The target is a TorD family molecular chaperone from Dissulfurirhabdus thermomarina.

Target sequence: MFLGRAFQYPDAQVALHGAWTLKKLARDLGLDLPDVPEISLEELQTEYTRLFINSPEGAAAPPYASIYRHRAGFLYQEGHDEALSYYREMGFEPVEGPEPGDHIGFELAFVGLLLEEGRLDLLERFLGGHLLKWYPELAARLLAARPHPFYAALAQVTDACLNRLLEEVVHEEKRVP

Starting binder, a 69-residue minibinder: GVEAVRADVKALVRRLAALAGLGNLERHRQIGEVNAEFFDRMDEAVANGEITEAQARRFYYDYMFVRRN

Co-folded model of the target and the binder:
């Protein structure tokens, strides 16, 4: 729940508690990250806007699969359609709203949904075949934009979490009784 | 109880759907406000015993996804 929330427009609770939560997750994952200083809600919202919404040349790191999986001549809407195909395999659609369903927030929520439903077979396919095919490029663009340490930590914790989860799912499927 | 929480979540989902016509920055700001209200409602509901943490996670998935058969 937290990681998907942190990739959306910040609220007061994220500004107040988010750094502590990221440091806790980093520690739990064995990551050695720089300290994440406190950030005001205004500073966090300003940085979010620059990174994910608007800058002179567009968003520095647009958080949508279609941005990073798109290829000239072959891949029209591949990232978006690919994400929705996974949701539909579970019998779901993203909630109708202002964001397309391939937003990182939806995809991270879907990871949680697959875990809750115990669909480790689909979780492995979603992580290895879709989310981890594009998320590393989002993270790289985000880090290249010289973000506030909050968003640098978010990018790195998310990467570690997704990779750790994939490793655990692969190990679980090979486990012998 | 659970039915009151379910009704509140459904209202928040309807508010999200209504945001599609806004300009880019205002749209993101309003999404943030609806999200904040959702999480505050979940925290309140868990703290006062209306739902469990597991039920709050289930409401989060119902907030993000719609079942289509």
């Amino acid at each position: 729940m937290f990681l998907g929330r942190a990739f959306q427009y910040p609220d007061a609770q994220v500004a107040l508690h988010g750094a502590w939560t990221l440091k806790k997750l980093a520690r739990d994952l064995g990551l050695d990250l720089p300290d994440v200083p406190e950030i005001s809600l205004e500073e966090l919202q300003t940085e979010y806007t620059r990174l994910f919404i608007n800058s002179p040349e567009g968003a520095a790191a647009p958080p949508y699969a279609s941005i990073y999986r798109h290829r000239a001549g072959f891949l029209y809407q591949e990232g978006h359609d690919e994400a929705l195909s996974y949701y539909r395999e579970m019998g779901f659609e993203p909630v109708e709203g202002p964001e397309p369903g391939d937003h990182i927030g939806f995809e991270l929520a879907f990871v949680g949904l697959l875990l809750e439903e115990g669909r480790l077979d689909l979780l492995e396919r979603f992580l290895g075949g879709h989310l981890l095919k594009w998320y590393p490029e989002l993270a790289a663009r985000l880090l290249a934009a010289r973000p506030h340490p909050f968003y640098a930590a978010l990018a790195q914790v998310t990467d570690a979490c997704l990779n750790r989860l994939l490793e655990e799912v692969v190990h679980e499927e090979k486990r012998v009784p | 109880g659970v039915e009151a929480v379910r009704a509140d979540v459904k209202a928040l989902v309807r508010r999200l759907a209504a945001l599609a016509g806004l300009g880019n920055l205002e749209r993101h700001r309003q999404i943030g406000e609806v999200n904040a209200e959702f999480f505050d409602r979940m925290d309140e509901a868990v703290a006062n015993g209306e739902i469990t943490e597991a039920q709050a996670r289930r409401f989060y998935y119902d907030y993000m996804f719609v079942r289509r058969n």

Every structure and binding effect described here is predicted by computation, not measured.

Trial 1 makes two swaps in the starting binder, R29P and R68I. R29, in helix 2, rests against target Y9. R68, in the loop after the binder's strand, lies on target F92 and E93 and forms a backbone hydrogen bond with target G91. Predicted binding is improved, and this becomes the running best. P29 still meets Y9, while I68 keeps its predecessor's contacts and also packs against G91. Neither site seems to need a long, charged side chain, and compact nonpolar ones may settle more easily beside the target's aromatic rings. Either swap could account for the gain.

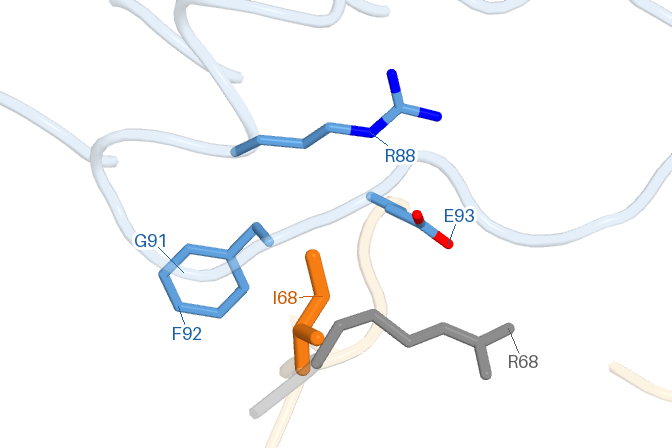
R68I beside target R88, G91, F92 and E93, with the old side chain in gray, the new one in orange and target residues in blue. Dashes in these pictures mark polar contacts in a single prediction; only those that persist from model to model count as bonds in the text.

Trial 2 combines V13D, R58L and Y60H. V13, in helix 1, touches target V95. In helix 3, R58 forms a salt bridge with target E117, and Y60 sits on target A109. Predicted binding is sharply reduced, so the swaps are dropped. D13 only grazes V95, neither L58 nor H60 holds a steady contact, and binder N24 loses a hydrogen bond to the backbone of target I53. Leucine cannot replace a charge pair, and aspartate is a poor partner for a valine, so the damage may well have several sources.

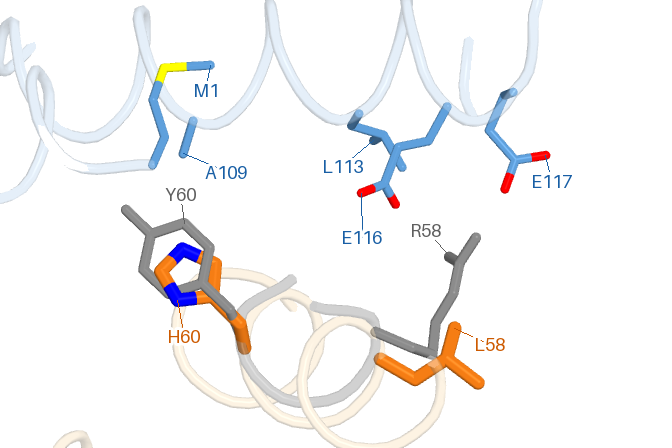
Y60H and R58L, shown with target M1, A109, L113, E116 and E117.

Trial 3 tries L19W, G32Y and Y63V, one in each helix. L19 leans on target P98, while G32 just brushes target Y9 and Y63 just brushes target V95. The result is a large reduction in predicted binding. The variant has no reliable docked position, so there are no new contacts to read. Tryptophan and tyrosine may be too bulky where leucine and glycine were, but the loss of the ring at 63 could matter too.

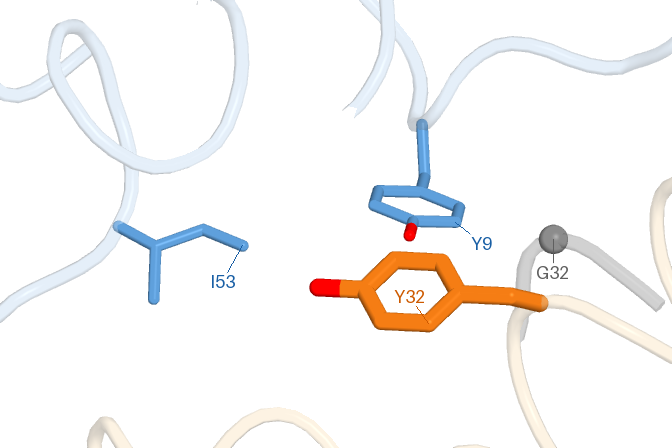
G32Y with target Y9 and I53.

Trial 4 brings in R27Y, H28V and F65Y. In helix 2, R27 makes a salt bridge with target E99, and H28 hydrogen-bonds to that same glutamate while touching target Y9 and I53. F65, on the binder's strand, nestles among target Y87, F92, P94, F106, A109 and F110. Predicted binding is greatly reduced. Y27 now lies on P98 and V28 keeps Y9 and I53, but both polar links to E99 are gone, as is the bond from binder N24 to I53. Y65 stays in the pocket, trading P94 for E93 and hydrogen-bonding to the backbone of F106 and F110, and binder Y61 gains a bond to the backbone of target L113. These additions do not compensate. Abandoning E99 and burying a hydroxyl in a greasy pocket are both plausible costs.

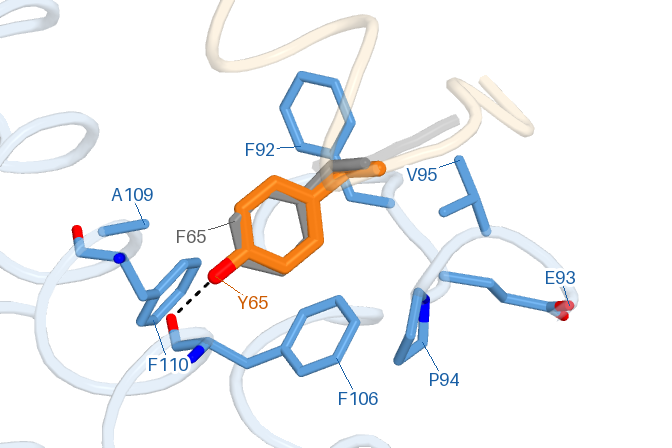
F65Y among target F92, E93, P94, V95, F106, A109 and F110.

Trial 5 is the single swap V46L, at a helix 2 position with no steady hold on the target. Predicted binding is essentially unchanged, and the running best keeps its valine. Leucine makes no lasting contact either, as one might expect from a conservative change away from the interface.

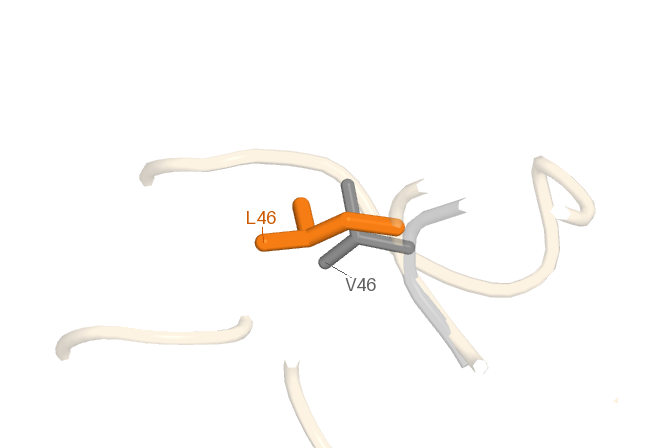
V46L, with no target residue near enough to draw.

Trial 6 applies L16M, L25I and R27M. L16, in helix 1, skims target E96, G97 and P98. L25, in helix 2, skims target T49, I53 and N54, and R27 has its salt bridge to target E99. Predicted binding is heavily reduced, and the model cannot place the binder with confidence. As in trial 4, position 27 loses its positive charge, which makes that swap a suspect. However, the beta-branched isoleucine could also strain helix 2, and neither trial changes R27 alone.

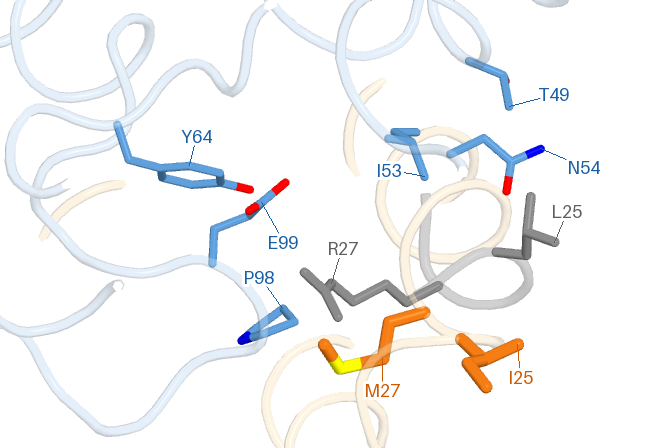
R27M and L25I near target T49, I53, N54, P98 and E99.

Trial 7 changes the end of helix 3 and the strand with D62L, F65L and R67I. D62 has only a glancing contact with target V95, F65 fills the pocket lined by target Y87, F92, F106 and F110, and R67 lies against F92. Here predicted binding is reduced by a wide margin, and no dependable complex emerges. Leucine is smaller than phenylalanine and has no flat face to offer those rings, so an underfilled pocket is a reasonable guess, though the other swaps may contribute.

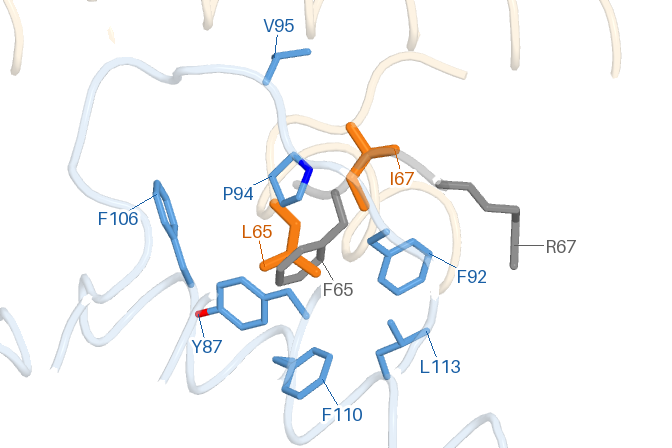
F65L and R67I with target Y87, F92, P94, F106 and F110.

Trial 8 tests A20M, Y63F and R67Y. A20, in helix 1, lightly touches target G97 and P98, Y63 lightly touches target V95, and R67 rests on target F92. Predicted binding is strongly reduced, and the binder's placement is too uncertain to interpret. Methionine might crowd the target's loop where alanine fits. This is also another loss that involves replacing R67, although always in company with other swaps.

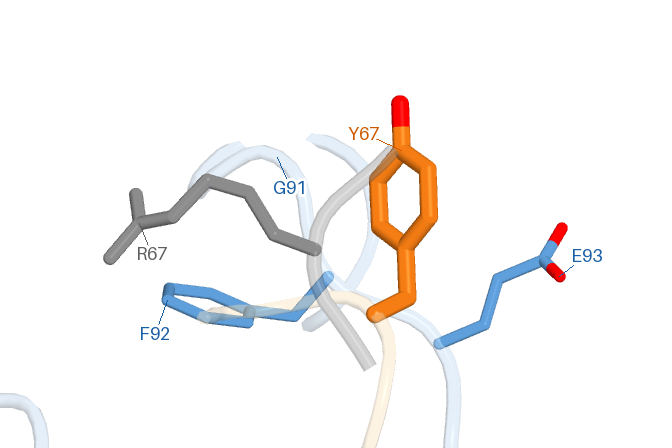
R67Y beside target G91, F92 and E93, with the variant laid onto the earlier design's pose.

Trial 9 makes just F39H, in helix 2, where the phenylalanine lies against target R5. Predicted binding is about unchanged, so the running best stays as it is. Histidine packs on R5 too. A flat ring can lie along an arginine side chain, and a smaller, more polar ring apparently does that job about as well.

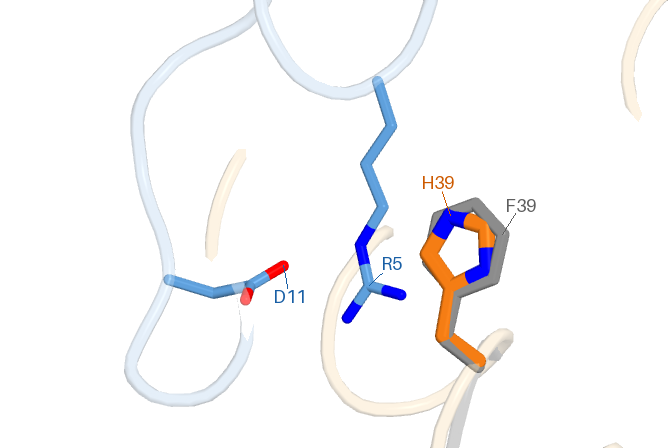
F39H next to target R5 and D11.

Trial 10 is Y63N on its own, replacing the helix 3 tyrosine that hardly reaches target V95. Predicted binding is reduced, and the swap is not kept. Asparagine has the same faint contact with V95. Elsewhere, binder F65 picks up target L113 and binder R67 forms a salt bridge with target E117, while the bond from binder N24 to target I53 disappears. The contacts do not clearly explain the loss. Tyrosine may help support the binder's own fold where helix 3 leads into the strand.

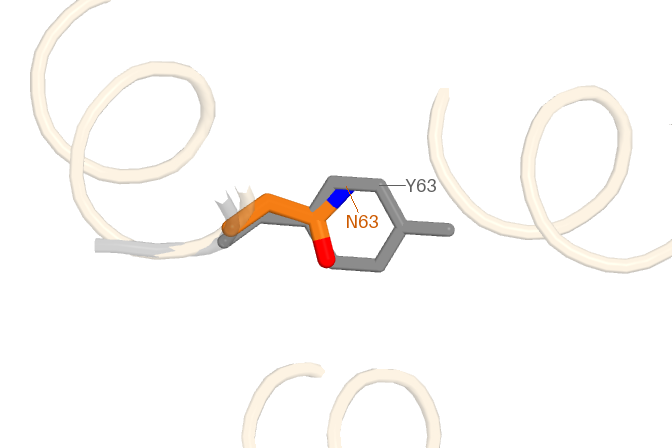
Y63N, with no target residue close enough to be shown.

Trial 11 returns to the ring that sits on target R5, this time with F39L. The swap leaves predicted binding reduced. Leucine still touches R5, but nearby binder A36 loses its contact with target D11. Since histidine is tolerated here and leucine is not, the site probably values a flat aromatic face more than simple greasiness.

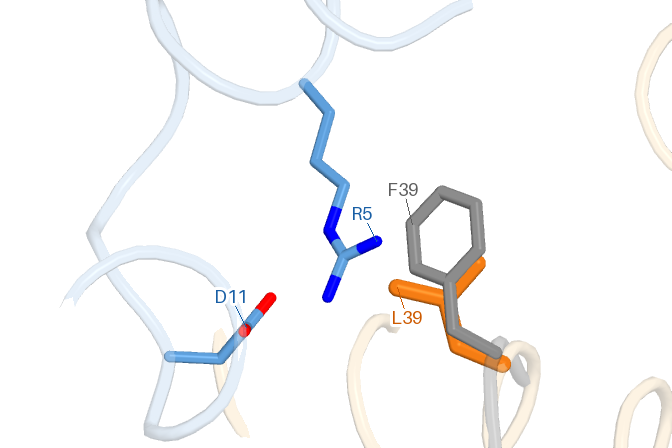
F39L next to target R5 and D11.

Trial 12 groups F39Q, Y63L and V66S. F39 packs against target R5, and Y63 sits at the fringe of target V95. V66, on the strand, touches target E93 and V95 and pairs with E93 through a backbone hydrogen bond. Predicted binding is reduced substantially. Q39 scarcely reaches R5, L63 has no steady partner, and S66 retains only a trace of contact with V95, having lost the backbone pairing. Binder R27 gains a bond to the backbone of target P98, but binder N24, H28 and A36 lose their links to target I53, E99 and D11, respectively. Serine favors a strand less than valine does, which may loosen the pairing, and the rings removed at 39 and 63 already look useful from the single swaps.

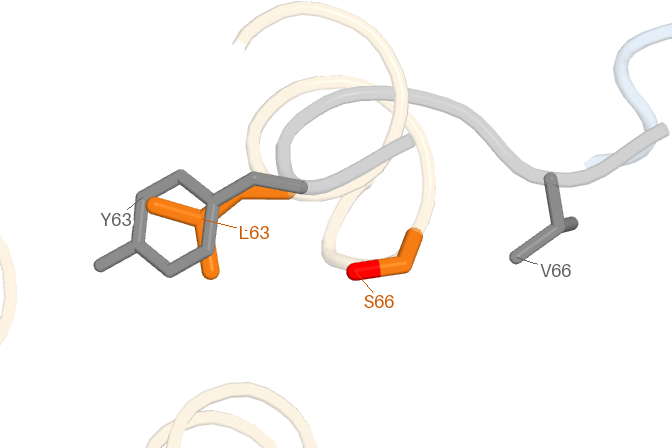
V66S and Y63L, with the old binder laid onto the new pose and no target residue near enough to draw.

Trial 13 makes the lone swap Y61I in helix 3. The tyrosine lies across target G112, L113 and E116 and hydrogen-bonds to the backbone of G112. Predicted binding is improved, and I61 joins the running best. Isoleucine keeps L113 and E116 but gives up G112 altogether. New packing appears between binder A17 and target E96, binder F39 and target M1, and binder R57 and target E116. The shorter hydrophobic side chain may let the binder seat more closely. The bond from binder N24 to target I53 vanishes here too, so it is evidently dispensable and a weak explanation for the earlier losses.

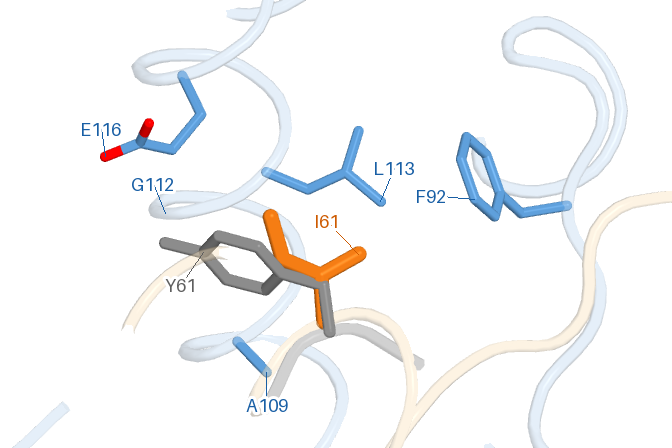
Y61I with target F92, A109, G112, L113 and E116.

Trial 14 introduces L16M, A17P and A54R. In helix 1, L16 only skims target E96, G97 and P98, while A17 rests on E96. A54, in helix 3, has no steady target contact. Together the swaps leave predicted binding improved, and all three are carried forward. M16 now packs properly against P98, as does binder A20, and P17 stays on E96. R54 reaches target E116 to form a salt bridge, although binder F65 slips off target L113. Better coverage of the loop and the added charge pair could both help, and their shares cannot be separated. L16M was also part of trial 6, so methionine is at least acceptable in this setting, which points suspicion there toward the other two swaps.

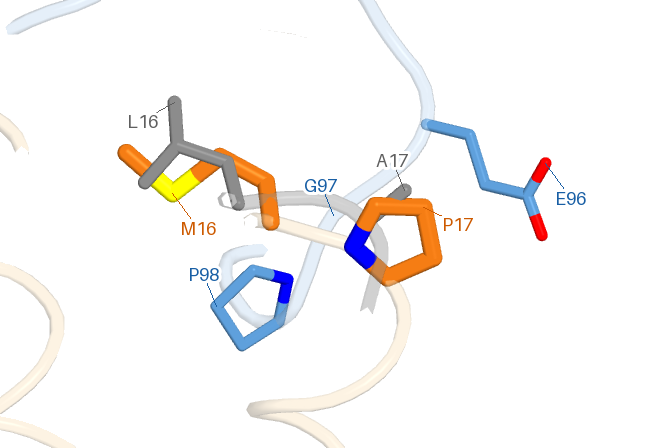
L16M and A17P along target E96, G97 and P98.

Trial 15 tries F39Y, again at the helix 2 ring that lies on target R5. Predicted binding is improved, and the tyrosine is kept. It preserves the packing on R5 and adds a hydrogen bond to target Q8, while binder R58 gains packing on target E116. This fits the whole series at 39: a ring seems to suit the arginine, and tyrosine supplies one along with a hydroxyl that can reach a polar neighbor.

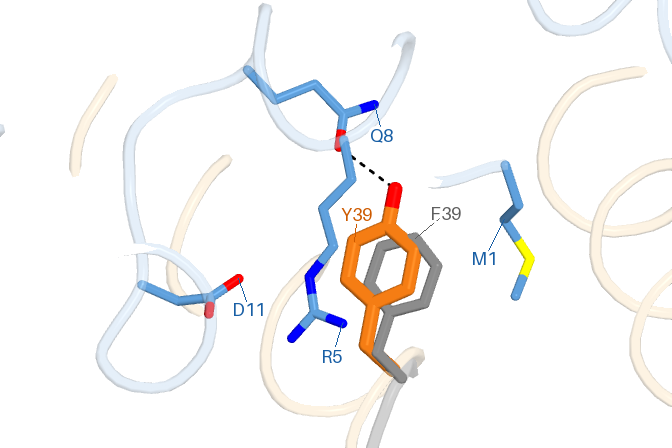
F39Y with target M1, R5, Q8 and D11.

That design is the overall best, carrying L16M, A17P, R29P, F39Y, A54R, Y61I and R68I. Its predicted binding is greatly improved over the start, and its interface is modelled with confidence.

Final binder: GVEAVRADVKALVRRMPALAGLGNLERHPQIGEVNAEFYDRMDEAVANGEITERQARRFYIDYMFVRIN

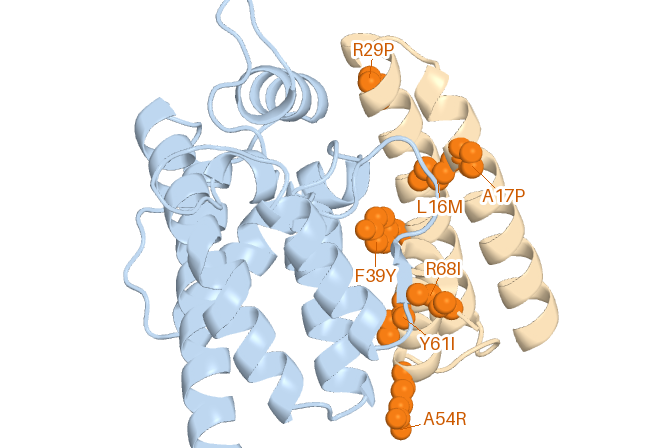
The whole final complex, with the target in pale blue, the binder in pale orange and the side chains that differ from the start as orange spheres.

The predictions favor a binder that pairs its backbone with target G91, E93 and V95, through binder I68, V66 and M64, and places a phenylalanine at 65 in the aromatic pocket formed by target Y87, F92, F106 and F110. Beside that pocket, isoleucine at 61 suits target L113 better than tyrosine does, and binder Y60 covers target M1 and A109. The target stretch from V95 to P98 takes modest nonpolar side chains at binder 13, 16, 17, 19 and 20. The acidic target residues E116 and E117 are met by arginines at binder 54, 57 and 58, and target E99 by a hydrogen bond from binder H28. At binder 39, tyrosine is preferred, with its ring on target R5 and a hydrogen bond to Q8.

The clearest things to avoid are leucine at binder 39 and asparagine at 63, each of which lowers predicted binding by itself. The evidence from combined swaps is less certain, but it argues against stripping binder R27, H28, R58 or R67 of their polar side chains, replacing F65, putting serine at 66, or forcing bulky residues into 19, 20 and 32.